# Interface edits in a minibinder against ribosomal protein uS7c

The starting design is an 88-residue minibinder with four strands and two helices, modelled with its sheet resting against small ribosomal subunit protein uS7c. All structures and outcomes here come from computational prediction, and none is measured.

Target sequence: MSRKSIAEKQVAKPDPIYRNRLVNMLVNRILKNGKKSLAYRILYKAMKNIKQKTKKNPLFVLRQAVRKVTPNVTVKARRIDGSTYQVPLEIKSTQGKALAIRWLLGASRKRSGQNMAFKLSYELIDAARDNGIAIRKKEETHKMAEANRAFAHFR

Starting binder sequence: MKVKYEIEISTESGSKSLILETPAEKDEKEVLKNFKKALKAGLKVYKKLRKKYPGEEVAMQIWRDSEDPEKNFSVDLGDEELEALAKQ

Predicted complex (target, then binder):
Amino acid sequence: MSRKSIAEKQVAKPDPIYRNRLVNMLVNRILKNGKKSLAYRILYKAMKNIKQKTKKNPLFVLRQAVRKVTPNVTVKARRIDGSTYQVPLEIKSTQGKALAIRWLLGASRKRSGQNMAFKLSYELIDAARDNGIAIRKKEETHKMAEANRAFAHFR
Amino acid sequence: MKVKYEIEISTESGSKSLILETPAEKDEKEVLKNFKKALKAGLKVYKKLRKKYPGEEVAMQIWRDSEDPEKNFSVDLGDEELEALAKQ
């Protein structure tokens, strides 16, 4: 009897709730042992808790939380392709967003309580409002980067 | 080879996603040109969402994905930036 190594290409049901890049990045980092279905349940519960507590779209809160925690790589009021865009644009590397997600998850785990879904929801809500443990971690890292920049003038 | 610009827009009540695929760009000028196209498409959705959900904050992300990870980036735009860009 041959092994069915390829016949089980399940017709993937799309994630019916979010289909979102940040959601996928979070899910892939919640649990290290590859239990994706459990990671999805934790995240979906956290998003439901966000909706209940803030009455806002949880994707909006998540996006804001990640935006606020992600370190800036470049912030410039620059012309783009000869255009006259006068608004500063925050350009962020994918690596910076991955770091922000690691900080958010780490901060969530440090919160008191045993229910990871609630801890994650509270940290995401706080981060979206420029508060919480992950924001303080970003601020500590930002201060070190500025100090290094001050020394760059002597090199 | 294809490059994907993924535009994600959300309000407090709803969200929308768009995808713009382009051939691989040969230089930074082409990247900025394609990013401008993605931004314009996102701003059209932003204006519709502002009409549908007046008074709600809107956030937008534009992701550029290519096979060269060093050239992948994202731009985050909050309500203040979107309002200013929509006037231009």

Target residues are labelled as such, and all others belong to the binder. On strand 1, Glu6 and Glu8 form salt bridges with target Arg21 and Arg63, respectively, and the following loop hydrogen-bonds to target Asn57. On strand 3, Trp63 lies against target Arg21, Leu22 and Lys97. Strand 4 pairs its backbone with that of target Lys92 through Ser74, while Asp76 bridges to target Lys92 and Lys97. Helix 2 reaches target Arg67, Tyr85 and Val87.

Each variant is built from, and compared with, the best design so far, called the incumbent.

## The loop after strand 1 and the helical flank

The first edit is Glu12→Tyr. The loop residue Glu12 rests against target Lys56 and Phe60 and shares a backbone hydrogen bond with target Asn57. If this edit is made, binding is predicted to be poorer, and the starting design stays. The variant cannot be placed reliably on the target, so its contacts are unknown. A bulky ring may be hard to accommodate in this loop, even with an aromatic target residue nearby.

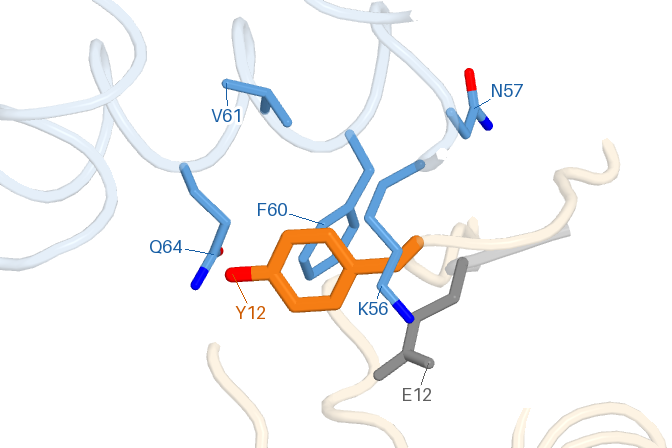
Glu12→Tyr beside target Lys56, Asn57, Phe60, Val61 and Gln64, with the old side chain in gray, the new one in orange and target residues in blue. In every panel, a dashed line is a polar contact in that particular model; the text follows the consensus of the predictions, so the two can differ.

Leu32→Ile alters a helix 1 residue that only grazes target Ile80. Under this variant, the interaction is expected to be essentially unaffected, and the edit is not kept. Ile32 brushes target Ile80 and Asp81, while Lys36 and Gln88 gain hydrogen bonds to the backbone of target Asp81 and Gln86, respectively. Exchanging two similar hydrophobic side chains at so light a contact probably changes little.

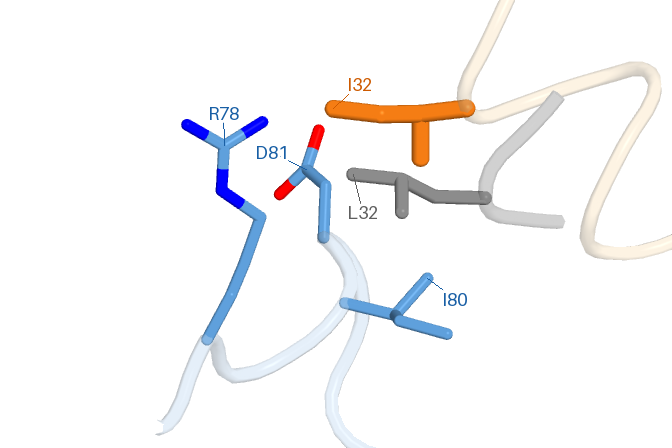
Leu32→Ile with target Arg78, Ile80 and Asp81.

Gly78→Glu and Gln88→Ile are made together. Gly78 lies in a loop just within reach of target Arg67, and the terminal Gln88 leans on target Tyr85. When the pair is modelled, the complex is about as stable as before, so the incumbent stands. Glu78 forms a salt bridge with target Arg67, but Ile88 has no lasting contact. The binder also shifts, and Ser74 trades its hydrogen bonds to target Lys92 for bonds to target Ser93. Gains and losses may cancel, although neither edit is tested alone.

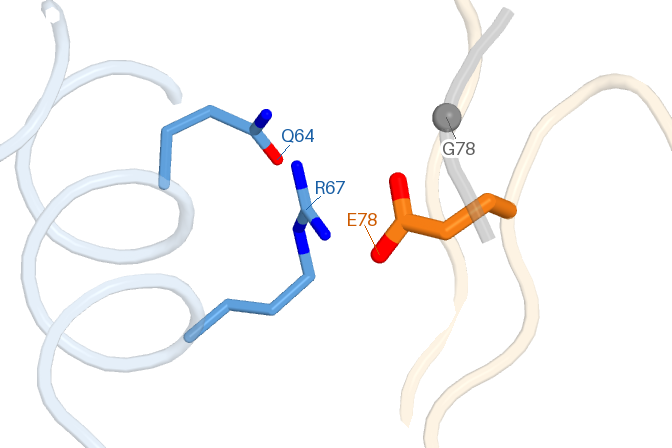
Gly78→Glu with target Gln64 and Arg67.

Lys36→Thr replaces a helix 1 residue with no persistent target contact. Set against the incumbent, this variant is predicted to underperform and is dropped. No dependable bound arrangement emerges, and the contacts do not explain the loss. One possibility is that β-branched threonine suits the helix less well than lysine.

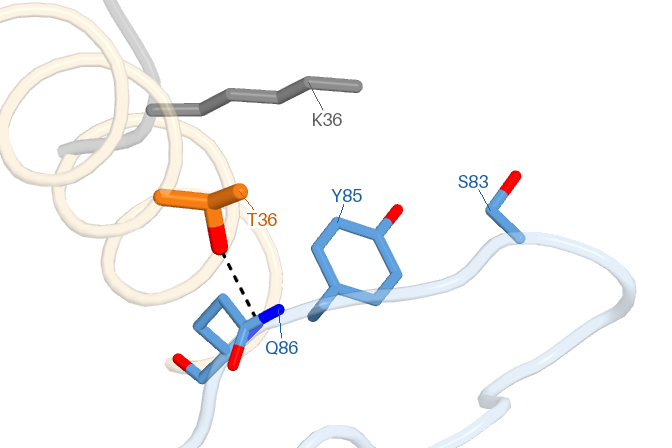
Lys36→Thr with target Ser83, Tyr85 and Gln86.

The next variant combines Lys33→Glu and Leu85→Val. Lys33, on helix 1, has no regular partner on the target, whereas Leu85, on helix 2, sits against target Tyr85 and Val87. All told, the variant is predicted to bind much as the incumbent does, and neither edit is retained. Val85 keeps both partners as the binder moves. Trp63 now meets target Thr94 and Leu77 meets target Leu89, but Asp76 loses its salt bridge to target Lys92. A smaller hydrophobic side chain thus appears adequate at position 85.

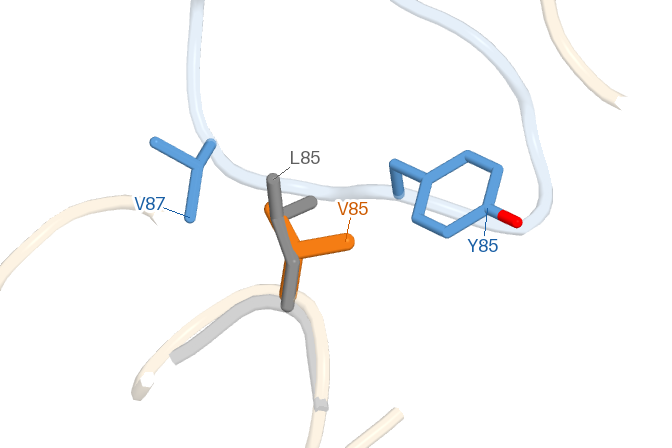
Leu85→Val with target Tyr85 and Val87, the old binder superimposed on the new pose.

## The sheet and its neighbouring positions

Ser74→Lys changes the strand 4 residue that pairs with target Lys92 and also directs its hydroxyl at that residue's backbone. If lysine is introduced, predicted binding is poorer, and serine stays. The variant's position on the target is uncertain. Lysine removes the hydroxyl and brings a positive charge near target Lys92 and Lys97, so repulsion is a plausible cause.

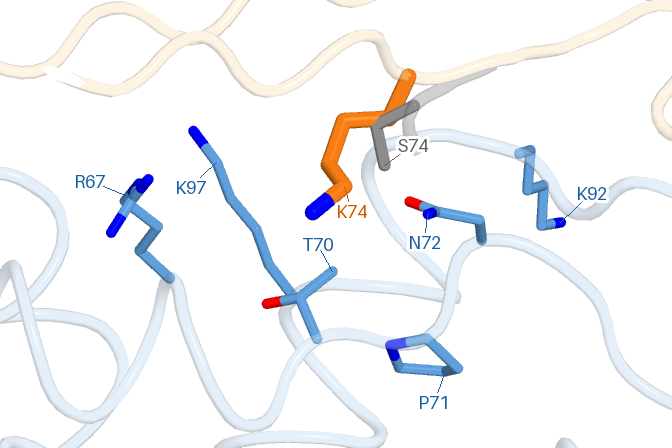
Ser74→Lys with target Arg67, Thr70, Pro71, Asn72, Lys92 and Lys97.

Further along strand 4, Leu77→Phe enlarges a residue in marginal contact with target Leu89. Under this variant, the computed interaction is neither favoured nor disfavoured, and the edit is set aside. Phe77 finds no consistent partner, which suggests that the extra bulk adds no useful packing against the target.

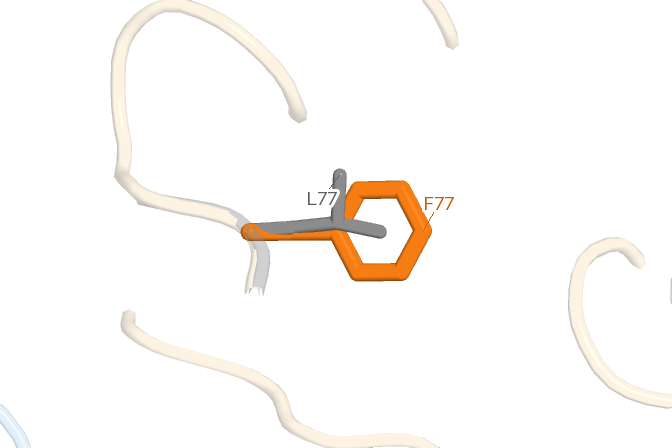
Leu77→Phe, with the old binder superimposed on the new pose and no target residue near enough to draw.

Glu6→Ser removes the strand 1 carboxylate that pairs with target Arg21. When this edit is modelled, the complex fares about the same, and Glu6 is retained. The variant has no trustworthy pose, however, so the tie deserves caution. The salt bridge may be dispensable because Asp65 also pairs with target Arg21 in the incumbent.

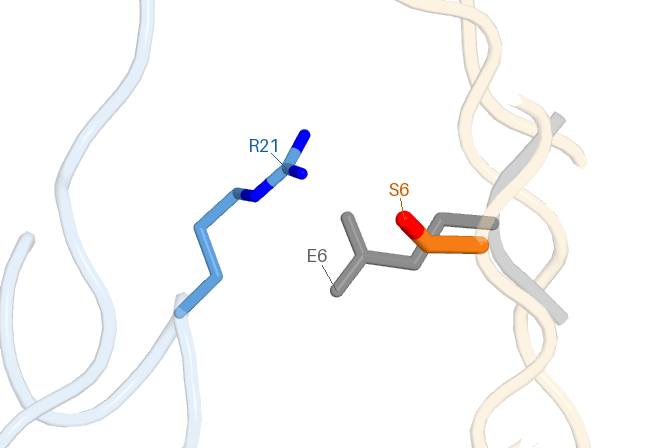
Glu6→Ser with target Arg21.

Ser15→Lys and Phe35→Asn change two lightly engaged residues. Ser15, on strand 2, skims target Asn57 and Leu59, and Phe35, on helix 1, skims target Ile80 and Leu89. In the prediction, the pair underperforms the incumbent and is discarded. There is no reliable complex to inspect. Lysine near target Arg19 could be repelled, or asparagine could weaken hydrophobic packing around helix 1, and the two effects cannot be separated.

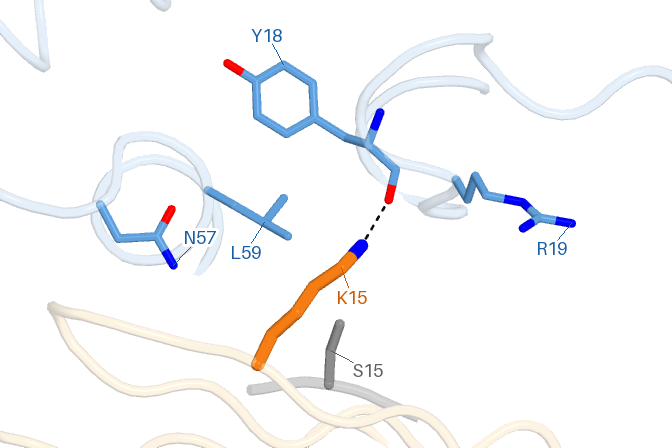
Ser15→Lys with target Tyr18, Arg19, Asn57 and Leu59.

Glu12→Pro returns to the loop residue that touches target Lys56 and Phe60 and bonds to the backbone of target Asn57. Overall, this variant is predicted to bind more strongly, and it becomes the incumbent. Pro12 keeps the backbone bond and the contact with target Lys56. Nearby, Glu8 exchanges its salt bridge with target Arg63 for a hydrogen bond to the backbone of target Arg21, and Ser10 loses its bond to target Arg63. Proline may hold the loop in a suitable conformation, a restraint that neither glutamate nor tyrosine supplies.

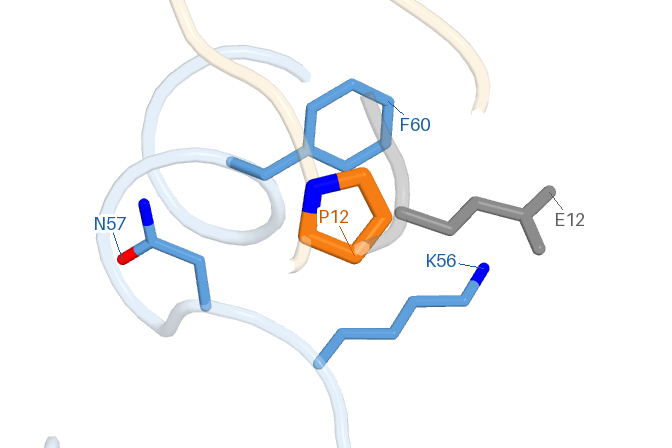
Glu12→Pro with target Lys56, Asn57 and Phe60.

With Pro12 in place, Glu8→Asp shortens a side chain that hydrogen-bonds to target Asn20 and the backbone of target Arg21. If this edit is made, binding is expected to be comparable, so Glu8 stays. Asp8 makes only glancing contact with target Asn20, Arg21 and Arg63. As the binder shifts, Ser10 regains its bond to target Arg63, while Glu28 and Phe73 part from target His153 and Phe154, respectively. The Glu8 hydrogen bonds seem to be replaceable.

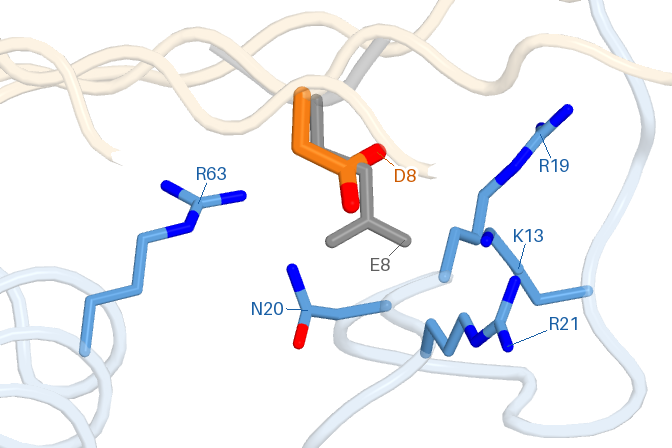
Glu8→Asp with target Lys13, Arg19, Asn20, Arg21 and Arg63.

## Strands 4 and 1 against target Lys92 and Phe60

Ser74→Pro alters a residue that, in the current incumbent, pairs with the backbone of target Lys92 and both touches and hydrogen-bonds to target Lys97. Under this variant, the interaction is predicted to be strongly disfavoured, and the edit is rejected. The binder takes up no well-defined position. Proline lacks an amide hydrogen and fits poorly in strands, so it probably disrupts the backbone pairing. The rigidity that seems to help in the loop at position 12 would be a liability here.

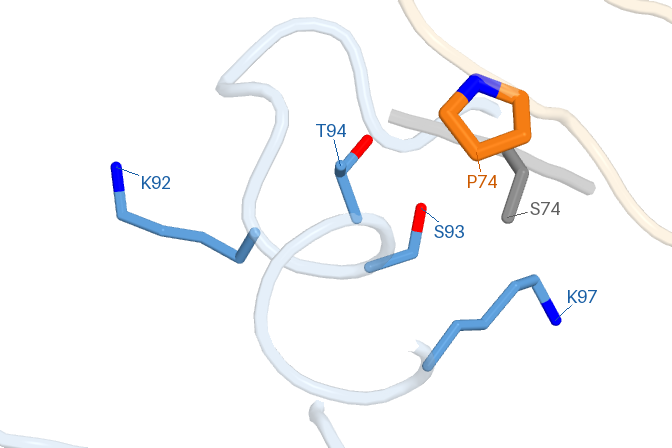
Ser74→Pro with target Lys92, Ser93, Thr94 and Lys97.

Ser10→Val and Ser74→His are introduced together. Ser10 is in faint contact with target Asn57, Phe60 and Arg63, and Ser74 engages target Lys92 and Lys97. When both edits are modelled, the complex is stabilized, and they join Pro12 in the incumbent. Val10 nestles against target Leu59 and Phe60. His74 preserves the backbone pairing, lies along target Lys92 and Lys97, and hydrogen-bonds to target Lys97 and the backbone of target Lys92 and Ser93. The binder moves, bringing Trp63 onto target Thr94 and loosening Gln61 from target Arg63. Hydrophobic packing at position 10 and added polar contacts at position 74 could both contribute, and neither can take sole credit.

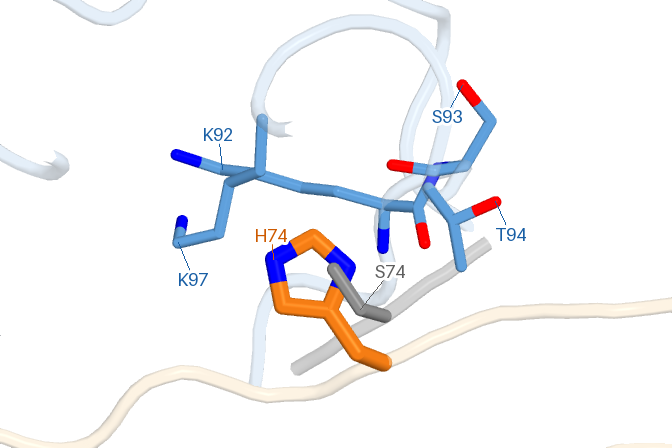
Ser74→His with target Lys92, Ser93, Thr94 and Lys97.

Val10→Thr puts a hydroxyl in place of one methyl group on the side chain covering target Leu59 and Phe60. Against the incumbent, this variant is computed to fall far short, and valine remains. No credible pose is obtained. Because the two residues are similar in shape, burying a polar group against the hydrophobic patch is a likely cost. Earlier designs do accommodate serine here, perhaps because it is smaller and those binders sit differently.

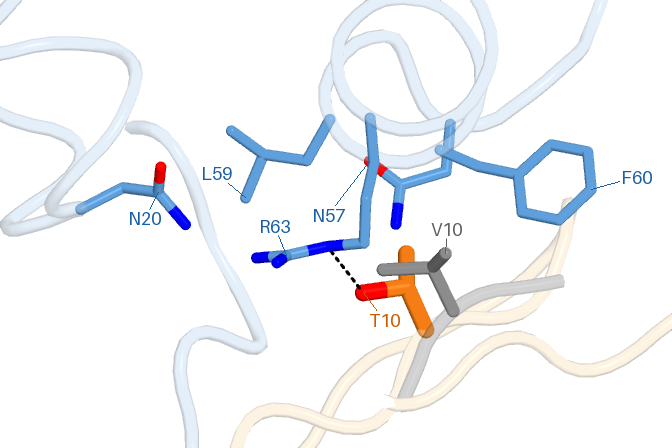
Val10→Thr with target Asn20, Asn57, Leu59, Phe60 and Arg63.

## Strands 2 and 3 near target Arg19 and Arg63

Ser17→Glu adds an acidic side chain on strand 2, where serine makes slight contact with target Arg19. All told, the variant is predicted to bind far more weakly and is not carried forward. Its placement is unresolved, so contacts offer no explanation. Although the charges are complementary, the longer side chain may not fit this part of the interface.

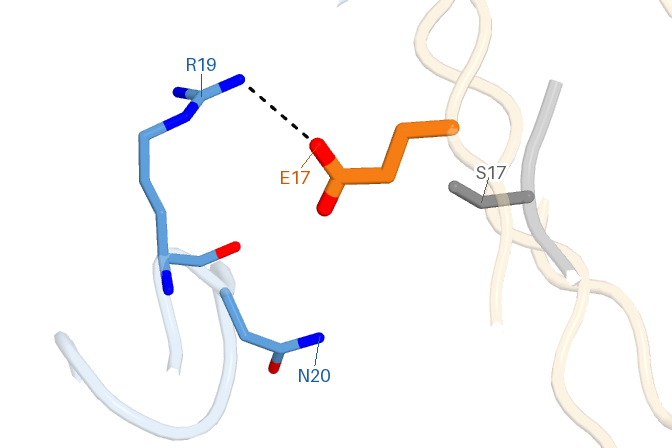
Ser17→Glu with target Arg19 and Asn20.

Ser15→Leu changes the neighbouring strand 2 serine, which lightly touches target Asn57 and Leu59. If leucine is substituted, binding is expected to be much poorer, and Ser15 is kept. Leu15 does pack against target Leu59, so the new contact does not account for the result. Together with the earlier variant containing Lys15, this suggests that a small residue here lets the strand approach the target closely.

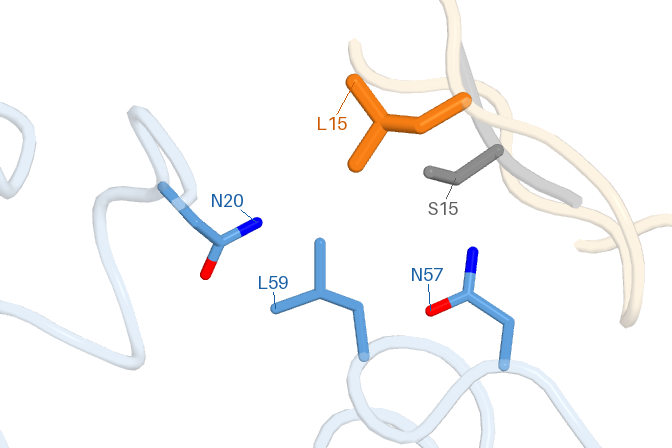
Ser15→Leu with target Asn20, Asn57 and Leu59.

Gln61→Asp places a negative charge on strand 3, where glutamine only just reaches target Leu22, Arg63 and Lys97. Under this variant, the interaction is predicted to be favoured, and Asp61 enters the incumbent. It forms a salt bridge with target Arg63. The binder also resettles, so that Ser15 pairs with the backbone of target Tyr18 and hydrogen-bonds to target Asn20. In the loop, Thr11 loses its bond to target Asn57, while Pro12 leaves target Lys56 and bonds differently to target Asn57. The new charge pair probably drives the gain, perhaps helped by the closer engagement of strand 2.

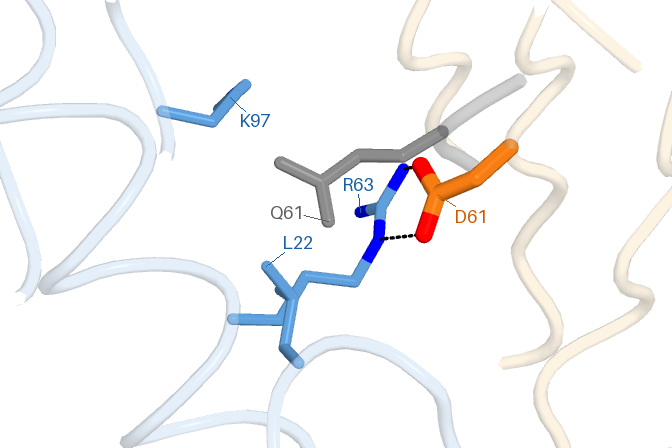
Gln61→Asp with target Leu22, Arg63 and Lys97.

Asp61→Tyr and Lys71→Trp introduce two aromatic residues. Asp61 holds the salt bridge to target Arg63, whereas the loop residue Lys71 has no sustained target contact. When the pair is modelled, the complex is greatly destabilized, and neither edit is adopted. The bound geometry cannot be assigned with confidence. Replacing the charge pair with a bulky neutral ring is a reasonable explanation, but Trp71 may share the responsibility.

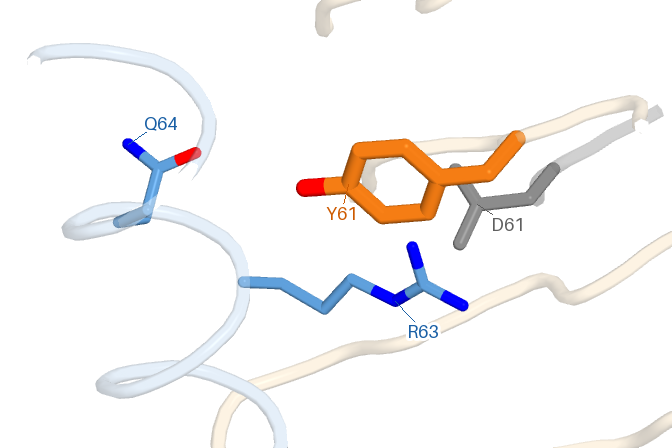
Asp61→Tyr with target Arg63 and Gln64.

## The interface as a whole

The best design carries Ser10→Val, Glu12→Pro, Gln61→Asp and Ser74→His. It is predicted to bind far better than the starting design, and its interface is modelled with confidence.

Final binder sequence: MKVKYEIEIVTPSGSKSLILETPAEKDEKEVLKNFKKALKAGLKVYKKLRKKYPGEEVAMDIWRDSEDPEKNFHVDLGDEELEALAKQ

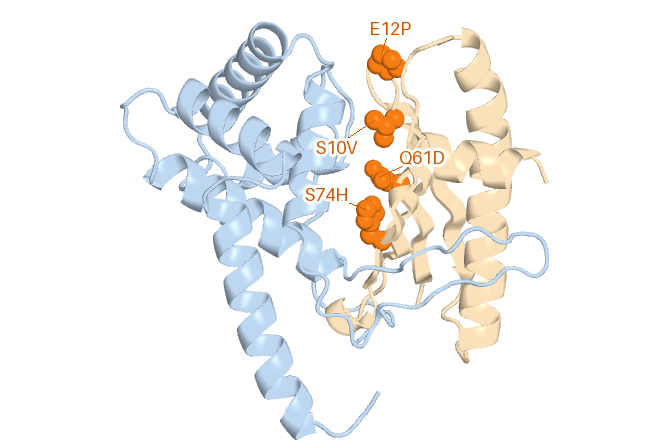
The whole final complex, with the target in pale blue, the binder in pale orange and side chains that differ from the start as orange spheres.

The predictions favour a binder that meets this basic surface with well-placed acidic residues. Asp61 pairs with target Arg63, Glu6 and Asp65 with target Arg21, Asp76 with target Arg67 and Lys97, and Glu81 with target Arg67. Hydrophobic contacts lie among these charges: Val10 covers target Leu59 and Phe60, Trp63 reaches target Leu22 and Met25, Phe73 and Val75 meet target Ile91, and Leu85 rests on target Tyr85 and Val87. Several of these positions, including Trp63, are never edited, so their importance is inferred from the structure alone.

Backbone hydrogen bonds also carry the interface, and the favoured side chains appear to support them: proline at position 12 beside target Asn57, a small serine at position 15 beside target Tyr18, and histidine at position 74 beside target Lys92, the last tested only together with Val10. Hydrophobic exchanges at positions 32, 77 and 85 make little apparent difference.

The predictions disfavour threonine at positions 10 and 36, tyrosine at position 12, the larger side chains tried at positions 15 and 17, lysine or proline at position 74, and probably loss of the acid at position 61. Added charge or bulk is not enough in itself. The favoured side chains match their local partners while leaving the binder's backbone free to lie against the target.